The target was a nucleotidyltransferase family protein from Hallerella: MTAKMQITPTALGISEKSMAILLQILNAQPHICYAKIFGSREKGNYKEGSDIDLCLFVDNEFPIKNKLHMMRAFEESSLPYKVDLLIFSELQNENLKEHIELVGKTIYERAN

The starting antibody Fv, numbered sequentially along each chain, was: VH: EVQLQQSGAELVRPGSSVKISCKGSGYTFTDSVMNWVKQRPGQGLEWIGQIAPKDGNTNYNGKFKGKATLTADKSSSTAYMQLSSLTSEDSAVYFCASIILGTDPLRVFWGQGTSVTVSS VL: DIVLTQSPASLTVSLGQRATISCRASESRIVVLDYSVHWYQQKPGQPPKLLIYRASKLASGIPARFSGSGSRTDFTLTINPVEADDVATYYCQQRYVLEVTFGGGTKLEIK

The two are predicted to dock like this:
């Protein structure tokens, strides 16, 4: 049974149009298995214009250069937010990893 | 001392619903994630889902969508699981388990279990 | 869903010997599964108890004769030396991203 997106764009303070742009960019990059939003948008204490804190869960074939390509794609997009991009496997902070794993809001699952 | 106290055993008829509770004490209920786990007699553990009491966000095992509904009451530090449209396959012991956020080492506490028996 | 296959299903050892329990994940592409793999002990009539978290870290109050190792798809729980109090069923669990799954369990017996 495949996992499903568990949260609506409105609960994150993100318009449906902006969510579609996020998902389009994520879906265009191979080897991204899942993506979670964390930080103020996940907690509900964001301000208008707050960054989107986005954590990627990638497979073992994900090219290191693709992170930079995605950062550029987000910057060149019509998103009204700055996207702060992390790769879960690169994180060193155990408390941040636990927070993202347990309470981060899943917005993307790769279709197989 | 962290403690999870579950409601008592249930004997119910097929087609009915049951709601079991799990009351947490000794920790900040909203700084945790409450999980529910099923165990049929002589069998293994099966995850049902979780709820974050702080915002009510839930994640379910797809097998239990439509079967289980998870809720939490922050004011009473109590999580609930409702099982609907009961059949004999739902006869099991049900555990709650709380993961306490922001601790090292990881802290997980389990309730004593609630037996649900579905009988004609 | 990540399927966890435990082996053996049951294991009989002598007191003082080493017991080794294997847990294999169906998904080989996940580079950080070890962060999300945990081991539980369950005795009859009791709830599970956390032994090992994040593949290899010892939970609070657990004796050092329990240890965990492994990465990616292959994880191992080791009990050395086995004591009488270790008669139980052992489960691996993973919590990677979406859904939580348990292995099928390994029943440990002492001969």
């Amino acid at each position: 049974m495949t996992a499903k997106m568990q949260i609506t764009p409105t609960a994150l303070g993100i318009s449906e149009k902006s969510m579609a742009i996020l998902l389009q960019i994520l879906n265009a990059q191979p080897h991204i298995c899942y993506a979670k939003i964390f930080g103020s948008r996940e907690k509900g204490n964001y301000k208008e214009g707050s960054d989107i804190d986005l954590c990627l869960f990638v497979d073992n074939e994900f090219p290191i250069k693709n992170k930079l390509h995605m950062m550029r794609a987000f910057e060149e997009s019509s998103l009204p937010y700055k996207v702060d991009l992390l790769i879960f496997s690169e994180l060193q902070n155990e408390n941040l990893k636990e927070h993202i794993e347990l309470v981060g809001k899943t917005i993307y699952e790769r279709a197989n | 001392e962290v403690q999870l106290q579950q409601s008592g055993a249930e004997l119910v008829r097929p087609g009915s619903s049951v709601k079991i509770s799990c009351k947490g004490s000794g920790y900040t209920f909203t700084d945790s994630v409450m999980n529910w786990v099923k165990q049929r007699p002589g069998q293994g553990l099966e995850w049902i889902g979780q709820i974050a009491p702080k915002d009510g966000n839930t994640n379910y095992n797809g097998k239990f969508k439509g079967k289980a509904t998870l809720t939490a009451d922050k004011s009473s530090s109590t999580a609930y699981m409702q099982l609907s449209s009961l059949t004999s396959e739902d006869s099991a012991v049900y555990f709650c388990a709380s993961i306490i956020l922001g601790t090292d080492p990881l802290r997980v506490f389990w309730g004593q279990g609630t037996s649900v028996t579905v009988s004609s | 869903d990540i399927v966890l296959t435990q082996s053996p299903a049951s294991l009989t050892v002598s007191l003082g010997q080493r017991a080794t329990i294997s847990c294999r994940a169906s998904e080989s592409r996940i580079v950080v599964l070890d962060y999300s793999v945990h081991w539980y002990q369950q005795k009859p009539g009791q709830p599970p108890k956390l032994l090992i978290y994040r593949a290899s870290k010892l939970a609070s109050g657990i004796p050092a004769r329990f240890s965990g190792s492994g990465s990616r798809t292959d994880f191992t729980l080791t009990i050395n030396p086995v004591e009488a109090d270790d008669v139980a069923t052992y489960y691996c669990q993973q919590r990677y991203v979406l859904e939580v799954t348990f292995g099928g369990g390994t029943k440990l017996e002492i001969k």

All structures and outcomes described here were computed, and none was checked by experiment.

The first variant combined heavy L101W with light V97Q, and predicted affinity decreased. Heavy L101 had rested against target L102, while light V97 had contacted target Y34, K36 and F57, with a backbone hydrogen bond to K36. The variant could not be placed reliably on the target. Larger side chains may have crowded these contacts, but neither replacement could be blamed individually.

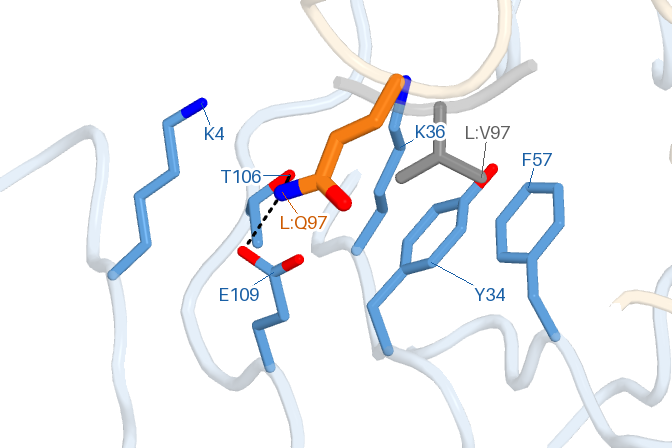
Light V97Q is shown with the old side chain in gray, the new one in orange and target residues, including Y34, K36 and F57, in blue. Each close-up shows one of several predicted models, with close polar atoms joined by dashes; a bond that most other predictions lack is treated as absent in the text.

Heavy T103R, also made in the starting design, was predicted to be deleterious. The threonine had only grazed target E98. Although arginine can pair with glutamate, no dependable binding mode emerged, and the slight original contact did not explain why.

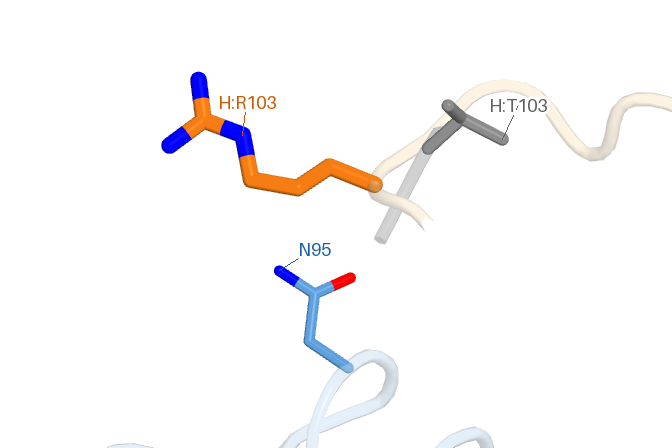
Heavy T103R is shown with target N95.

With light L98M, predicted affinity was essentially unchanged. Methionine kept the leucine's contact with target T106 and also reached Q6. Exchanging one nonpolar side chain for another apparently offered little beside these polar residues, and the starting design remained the current lead.

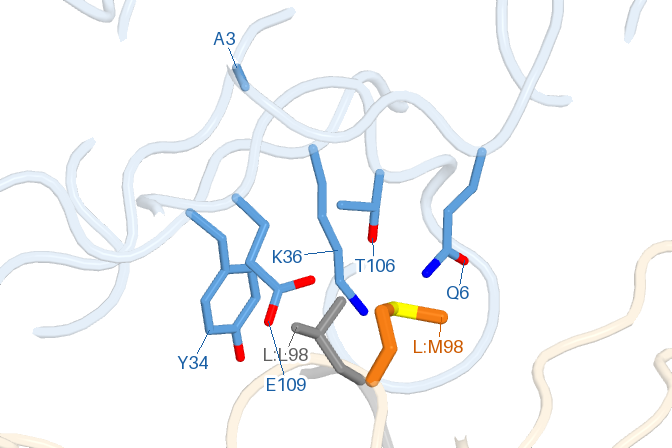
Light L98M is shown among target residues including Q6, K36 and T106.

Heavy V33W lowered predicted affinity. The valine had lain at the fringe of target L102 and V103, and with tryptophan the complex became uncertain. A hydrophobic neighborhood does not guarantee room for an indole ring, which may have been too bulky here.

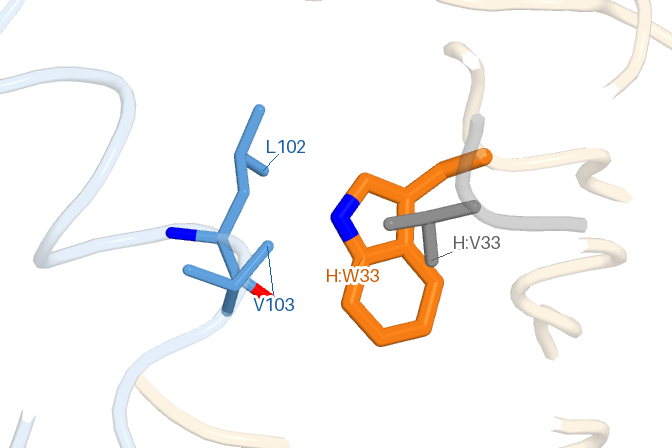
Heavy V33W is shown beside target L102 and V103.

Predicted affinity decreased with light R54D. This CDR-L2 arginine had formed salt bridges with target E94 and E98, a helical turn apart. The variant had no reliable pose, plausibly because charge reversal turned attraction to this acidic surface into repulsion.

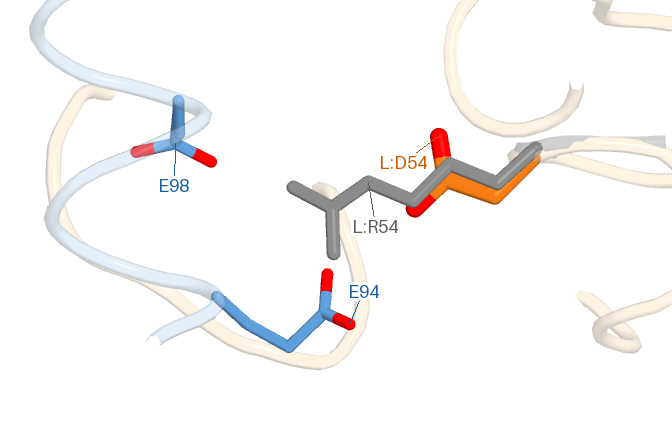
Light R54D is laid onto the earlier design's pose, beside target E94 and E98.

Heavy A52I increased predicted affinity and became the current lead. The CDR-H2 alanine had made no consistent contact, whereas isoleucine reached target V103, probably burying more hydrophobic surface. Elsewhere, heavy L101 also met target V103, light R95 met target L102, and heavy N57 gained a hydrogen bond to target Q6. Heavy Q50 lost its hydrogen bond to the backbone of target L102.

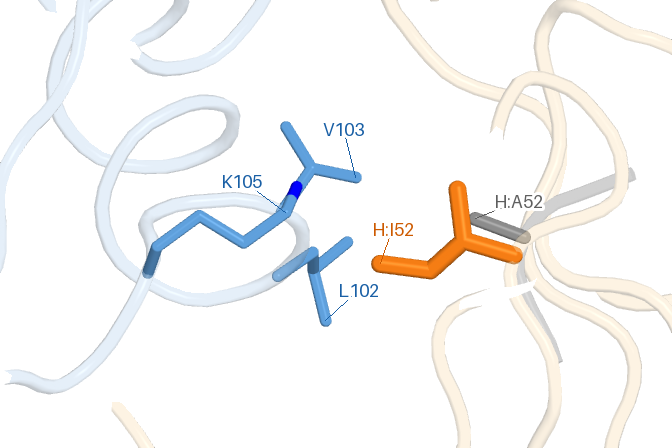
Heavy A52I is shown with target L102, V103 and K105.

For heavy D55P/light V31T, predicted affinity was far lower than for the current lead. Heavy D55 had formed a salt bridge with target K105, and light V31 had lain against target N60. No convincing complex was obtained. Proline removed a charge and could have distorted CDR-H2, but its effect could not be separated from that of the threonine.

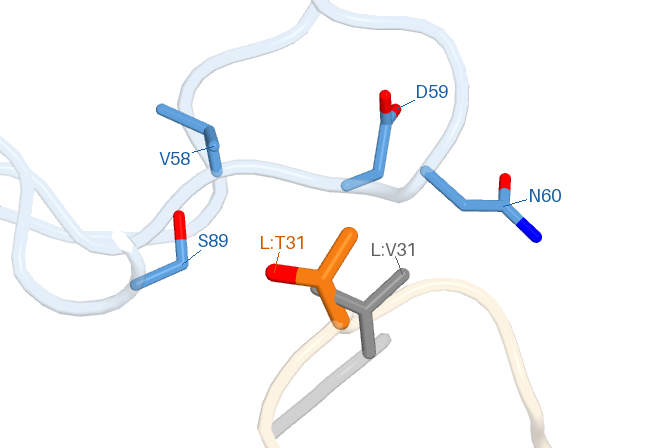
Light V31T is shown near target V58, D59, N60 and S89.

Heavy D55E was predicted to be neutral and was not retained. Glutamate preserved the salt bridge with target K105 but came close to the like charge of target E42, and heavy N57 lost its hydrogen bond to target Q6. Either acid seemed able to serve the lysine, with no advantage from extra length.

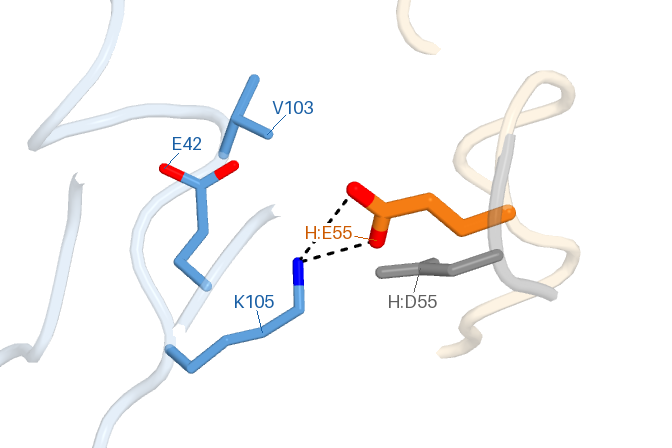
Heavy D55E is shown with target E42, V103 and K105.

Light L98D raised predicted affinity greatly and joined heavy A52I in the current lead. Where the CDR-L3 leucine had simply touched target Q6 and T106, aspartate formed a salt bridge with target K36 and a hydrogen bond to T106. Since methionine had made little difference, the gain probably came from giving these polar groups a complementary partner. Light L33 also gained contact with target F88, light R95 met target E101, and light Y35 hydrogen-bonded to the backbone of target E94. The bond between heavy N57 and target Q6 was lost.

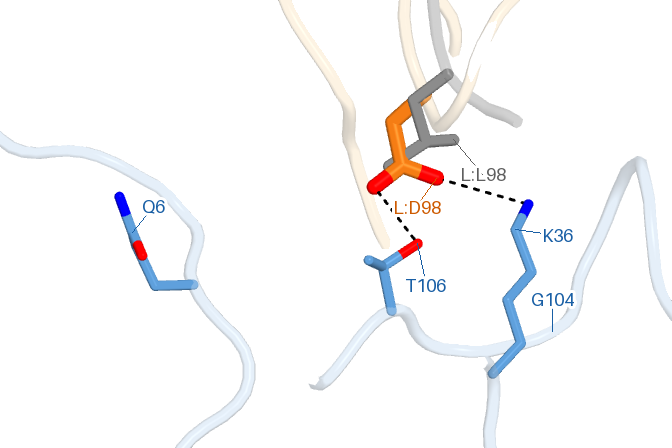
Light L98D is shown with target Q6, K36, G104 and T106.

Light R95N was predicted to be strongly deleterious. The arginine had extended along target E101 and L102. Asparagine hydrogen-bonded to E101 but no longer reached L102, and the backbone hydrogen bond from light V97 to target K36 disappeared. The new bond apparently could not substitute for arginine's reach and charge, which may also have helped position CDR-L3.

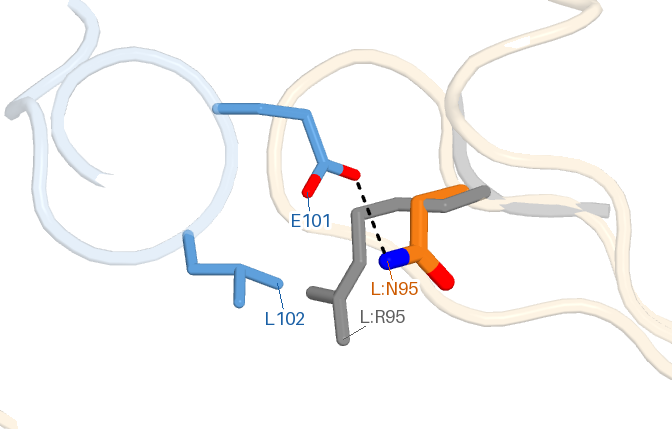
Light R95N is shown beside target E101 and L102.

With light K57D, predicted affinity fell sharply. This CDR-L2 lysine had made only marginal contact with target E94, yet its replacement left the binding mode unresolved. As with light R54D, an acid near the target's glutamates was probably repelled. Charge can matter even where direct contact is slight.

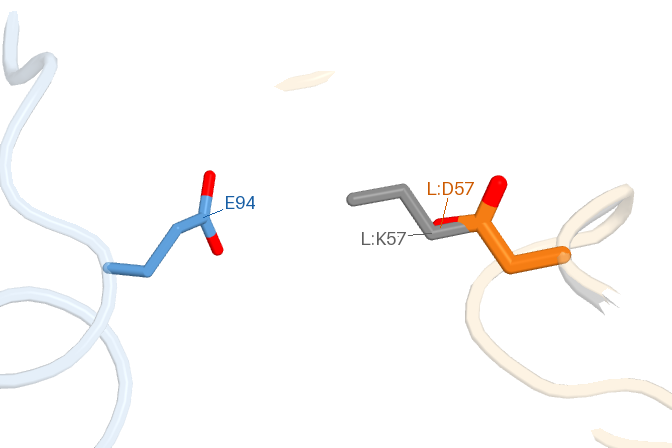
Light K57D is laid onto the earlier design's pose, near target E94.

The variant heavy L101K/light V97D had much lower predicted affinity. Heavy L101 had contacted target E98 and L102, whereas lysine only brushed E98. Light V97 had lain against target Y34, T106 and E109. Aspartate kept the backbone bond to target K36 and added a salt bridge with K4 and a hydrogen bond to T106, but it left Y34 and sat near the like charge of E109. The binder shifted, breaking the salt bridge from heavy D55 to target K105 and the bond from light Y35 to target E94. The new polar contacts seemingly failed to offset these losses, though each replacement's share was unknown.

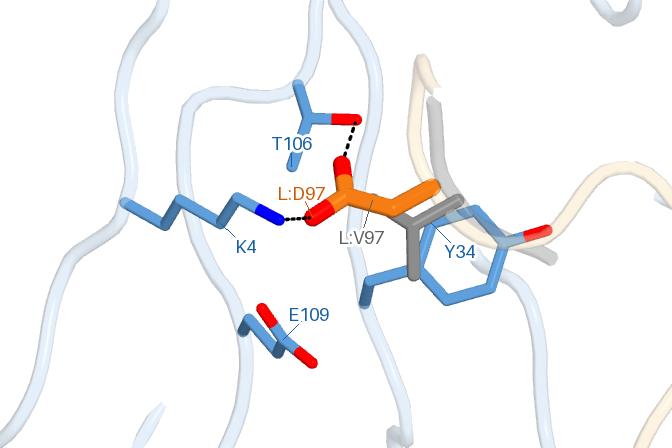
Light V97D is shown with target K4, Y34, T106 and E109.

Light R95Y/Y96Q brought a large decrease in predicted affinity. Light R95 had contacted target E101 and L102, and light Y96 had leaned on target Y34. The variant found no well-defined position on the target. Loss of the positive charge, loss of the aromatic contact, or both could have been responsible.

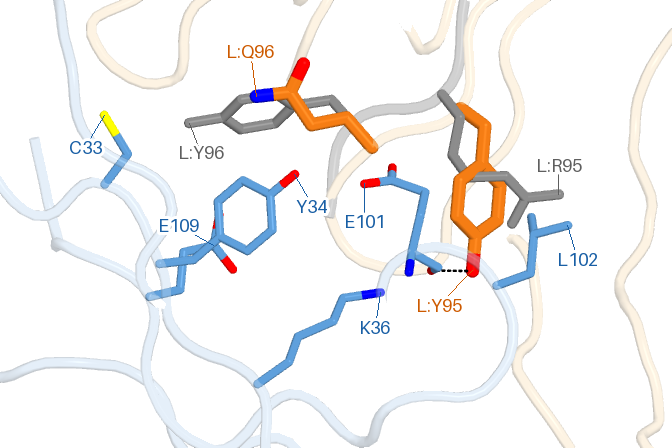
Light R95Y/Y96Q is shown among target residues including Y34, E101 and L102.

Predicted affinity was lower with light R29V. In the current lead, this CDR-L1 arginine only skimmed target R110, and valine made no lasting contact. Removing a positive charge near another might have been expected to help, so the contacts did not account for the result.

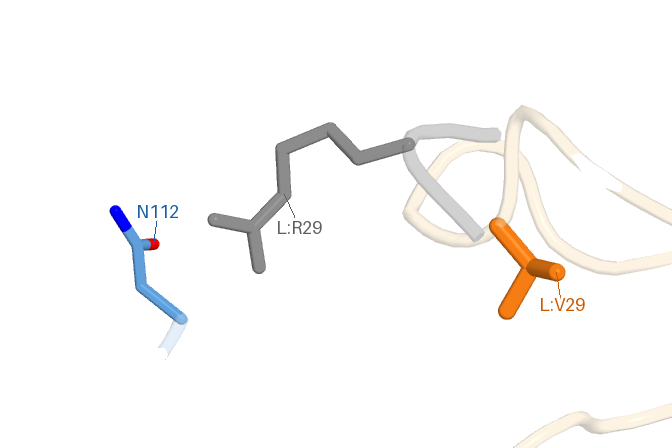
Light R29V is shown with target N112.

Light R95Y alone was predicted to be strongly deleterious. In place of the arginine's contacts with target E101 and L102, there was again no trustworthy model of the complex. This replacement was therefore damaging even with light Y96 intact. Together with the asparagine result, it suggested a need for a long, flexible, positive side chain.

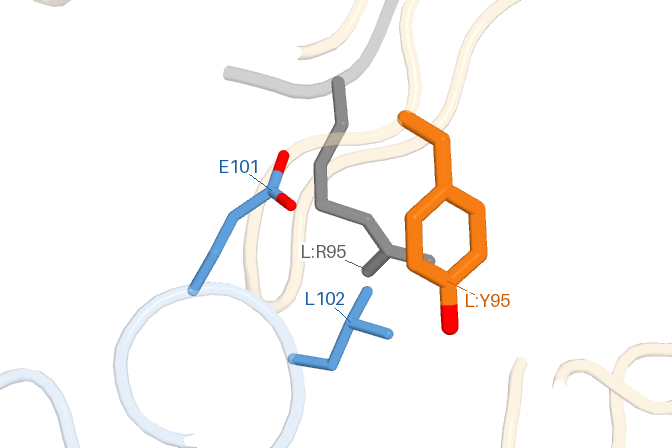
Light R95Y is laid onto the earlier design's pose, beside target E101 and L102.

Heavy N57Y/light V97A was predicted to be beneficial and became the current lead. The tyrosine kept the asparagine's contact with target K105 and extended to I7. The alanine gave up target T106 and E109 but retained Y34 and the backbone hydrogen bond to K36. Light R95 now formed a salt bridge with target E101, while light D98 lost its salt bridge with target K36 and light Y35 lost its bond to the backbone of target E94. Added aromatic surface or an easier fit for CDR-L3 might explain the gain, but neither replacement was tested alone.

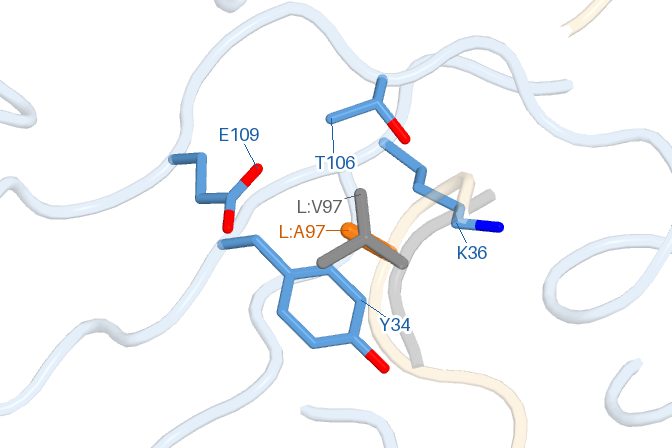
Light V97A is shown with target Y34, K36, T106 and E109.

The best design overall carried heavy A52I/N57Y and light V97A/L98D, and its predicted affinity was far higher than that of the starting design. Its sequence was: VH: EVQLQQSGAELVRPGSSVKISCKGSGYTFTDSVMNWVKQRPGQGLEWIGQIIPKDGYTNYNGKFKGKATLTADKSSSTAYMQLSSLTSEDSAVYFCASIILGTDPLRVFWGQGTSVTVSS VL: DIVLTQSPASLTVSLGQRATISCRASESRIVVLDYSVHWYQQKPGQPPKLLIYRASKLASGIPARFSGSGSRTDFTLTINPVEADDVATYYCQQRYADEVTFGGGTKLEIK

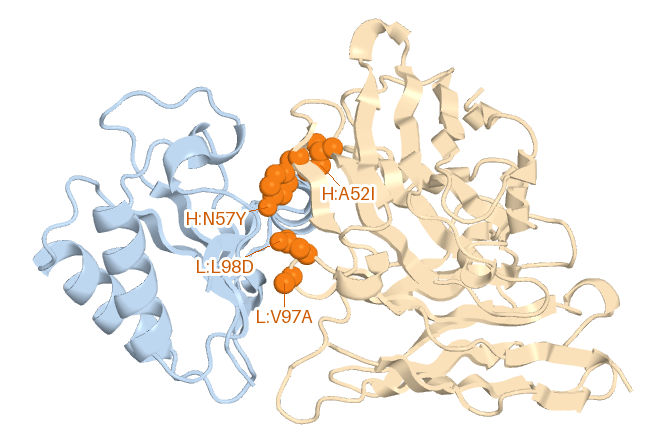
The whole final complex is shown with the target in pale blue, the binder in pale orange and the side chains that differ from the start as orange spheres.

Taken together, the predictions favored a binder that matched both the charged and the nonpolar parts of the target's helical surface from E94 to V103. The target's glutamates called for positive side chains, with light R54 facing E94 and E98, light K57 nearby, and light R95 at E101. Hydrogen bonds from light Y35, light S36 and the backbone of heavy G102 accompanied them. Target L102 and V103 suited medium-sized aliphatic residues, supplied by heavy I52, I99 and L101. Target K105 was served by an acid at heavy position 55, with tyrosine alongside at heavy position 57.

Around target Y34, K36 and T106, the favored arrangement retained light Y96, had a small nonpolar residue at light position 97 with its backbone bonded to K36, and placed aspartate at light position 98, where its hydrogen bond to T106 outlasted its salt bridge. The predictions argued against acids in CDR-L2 facing the target's glutamates, against giving up the arginine at light position 95 or 29, and against tryptophan at heavy position 33 or arginine at heavy position 103. They also cautioned against adding polar contacts at the expense of established packing.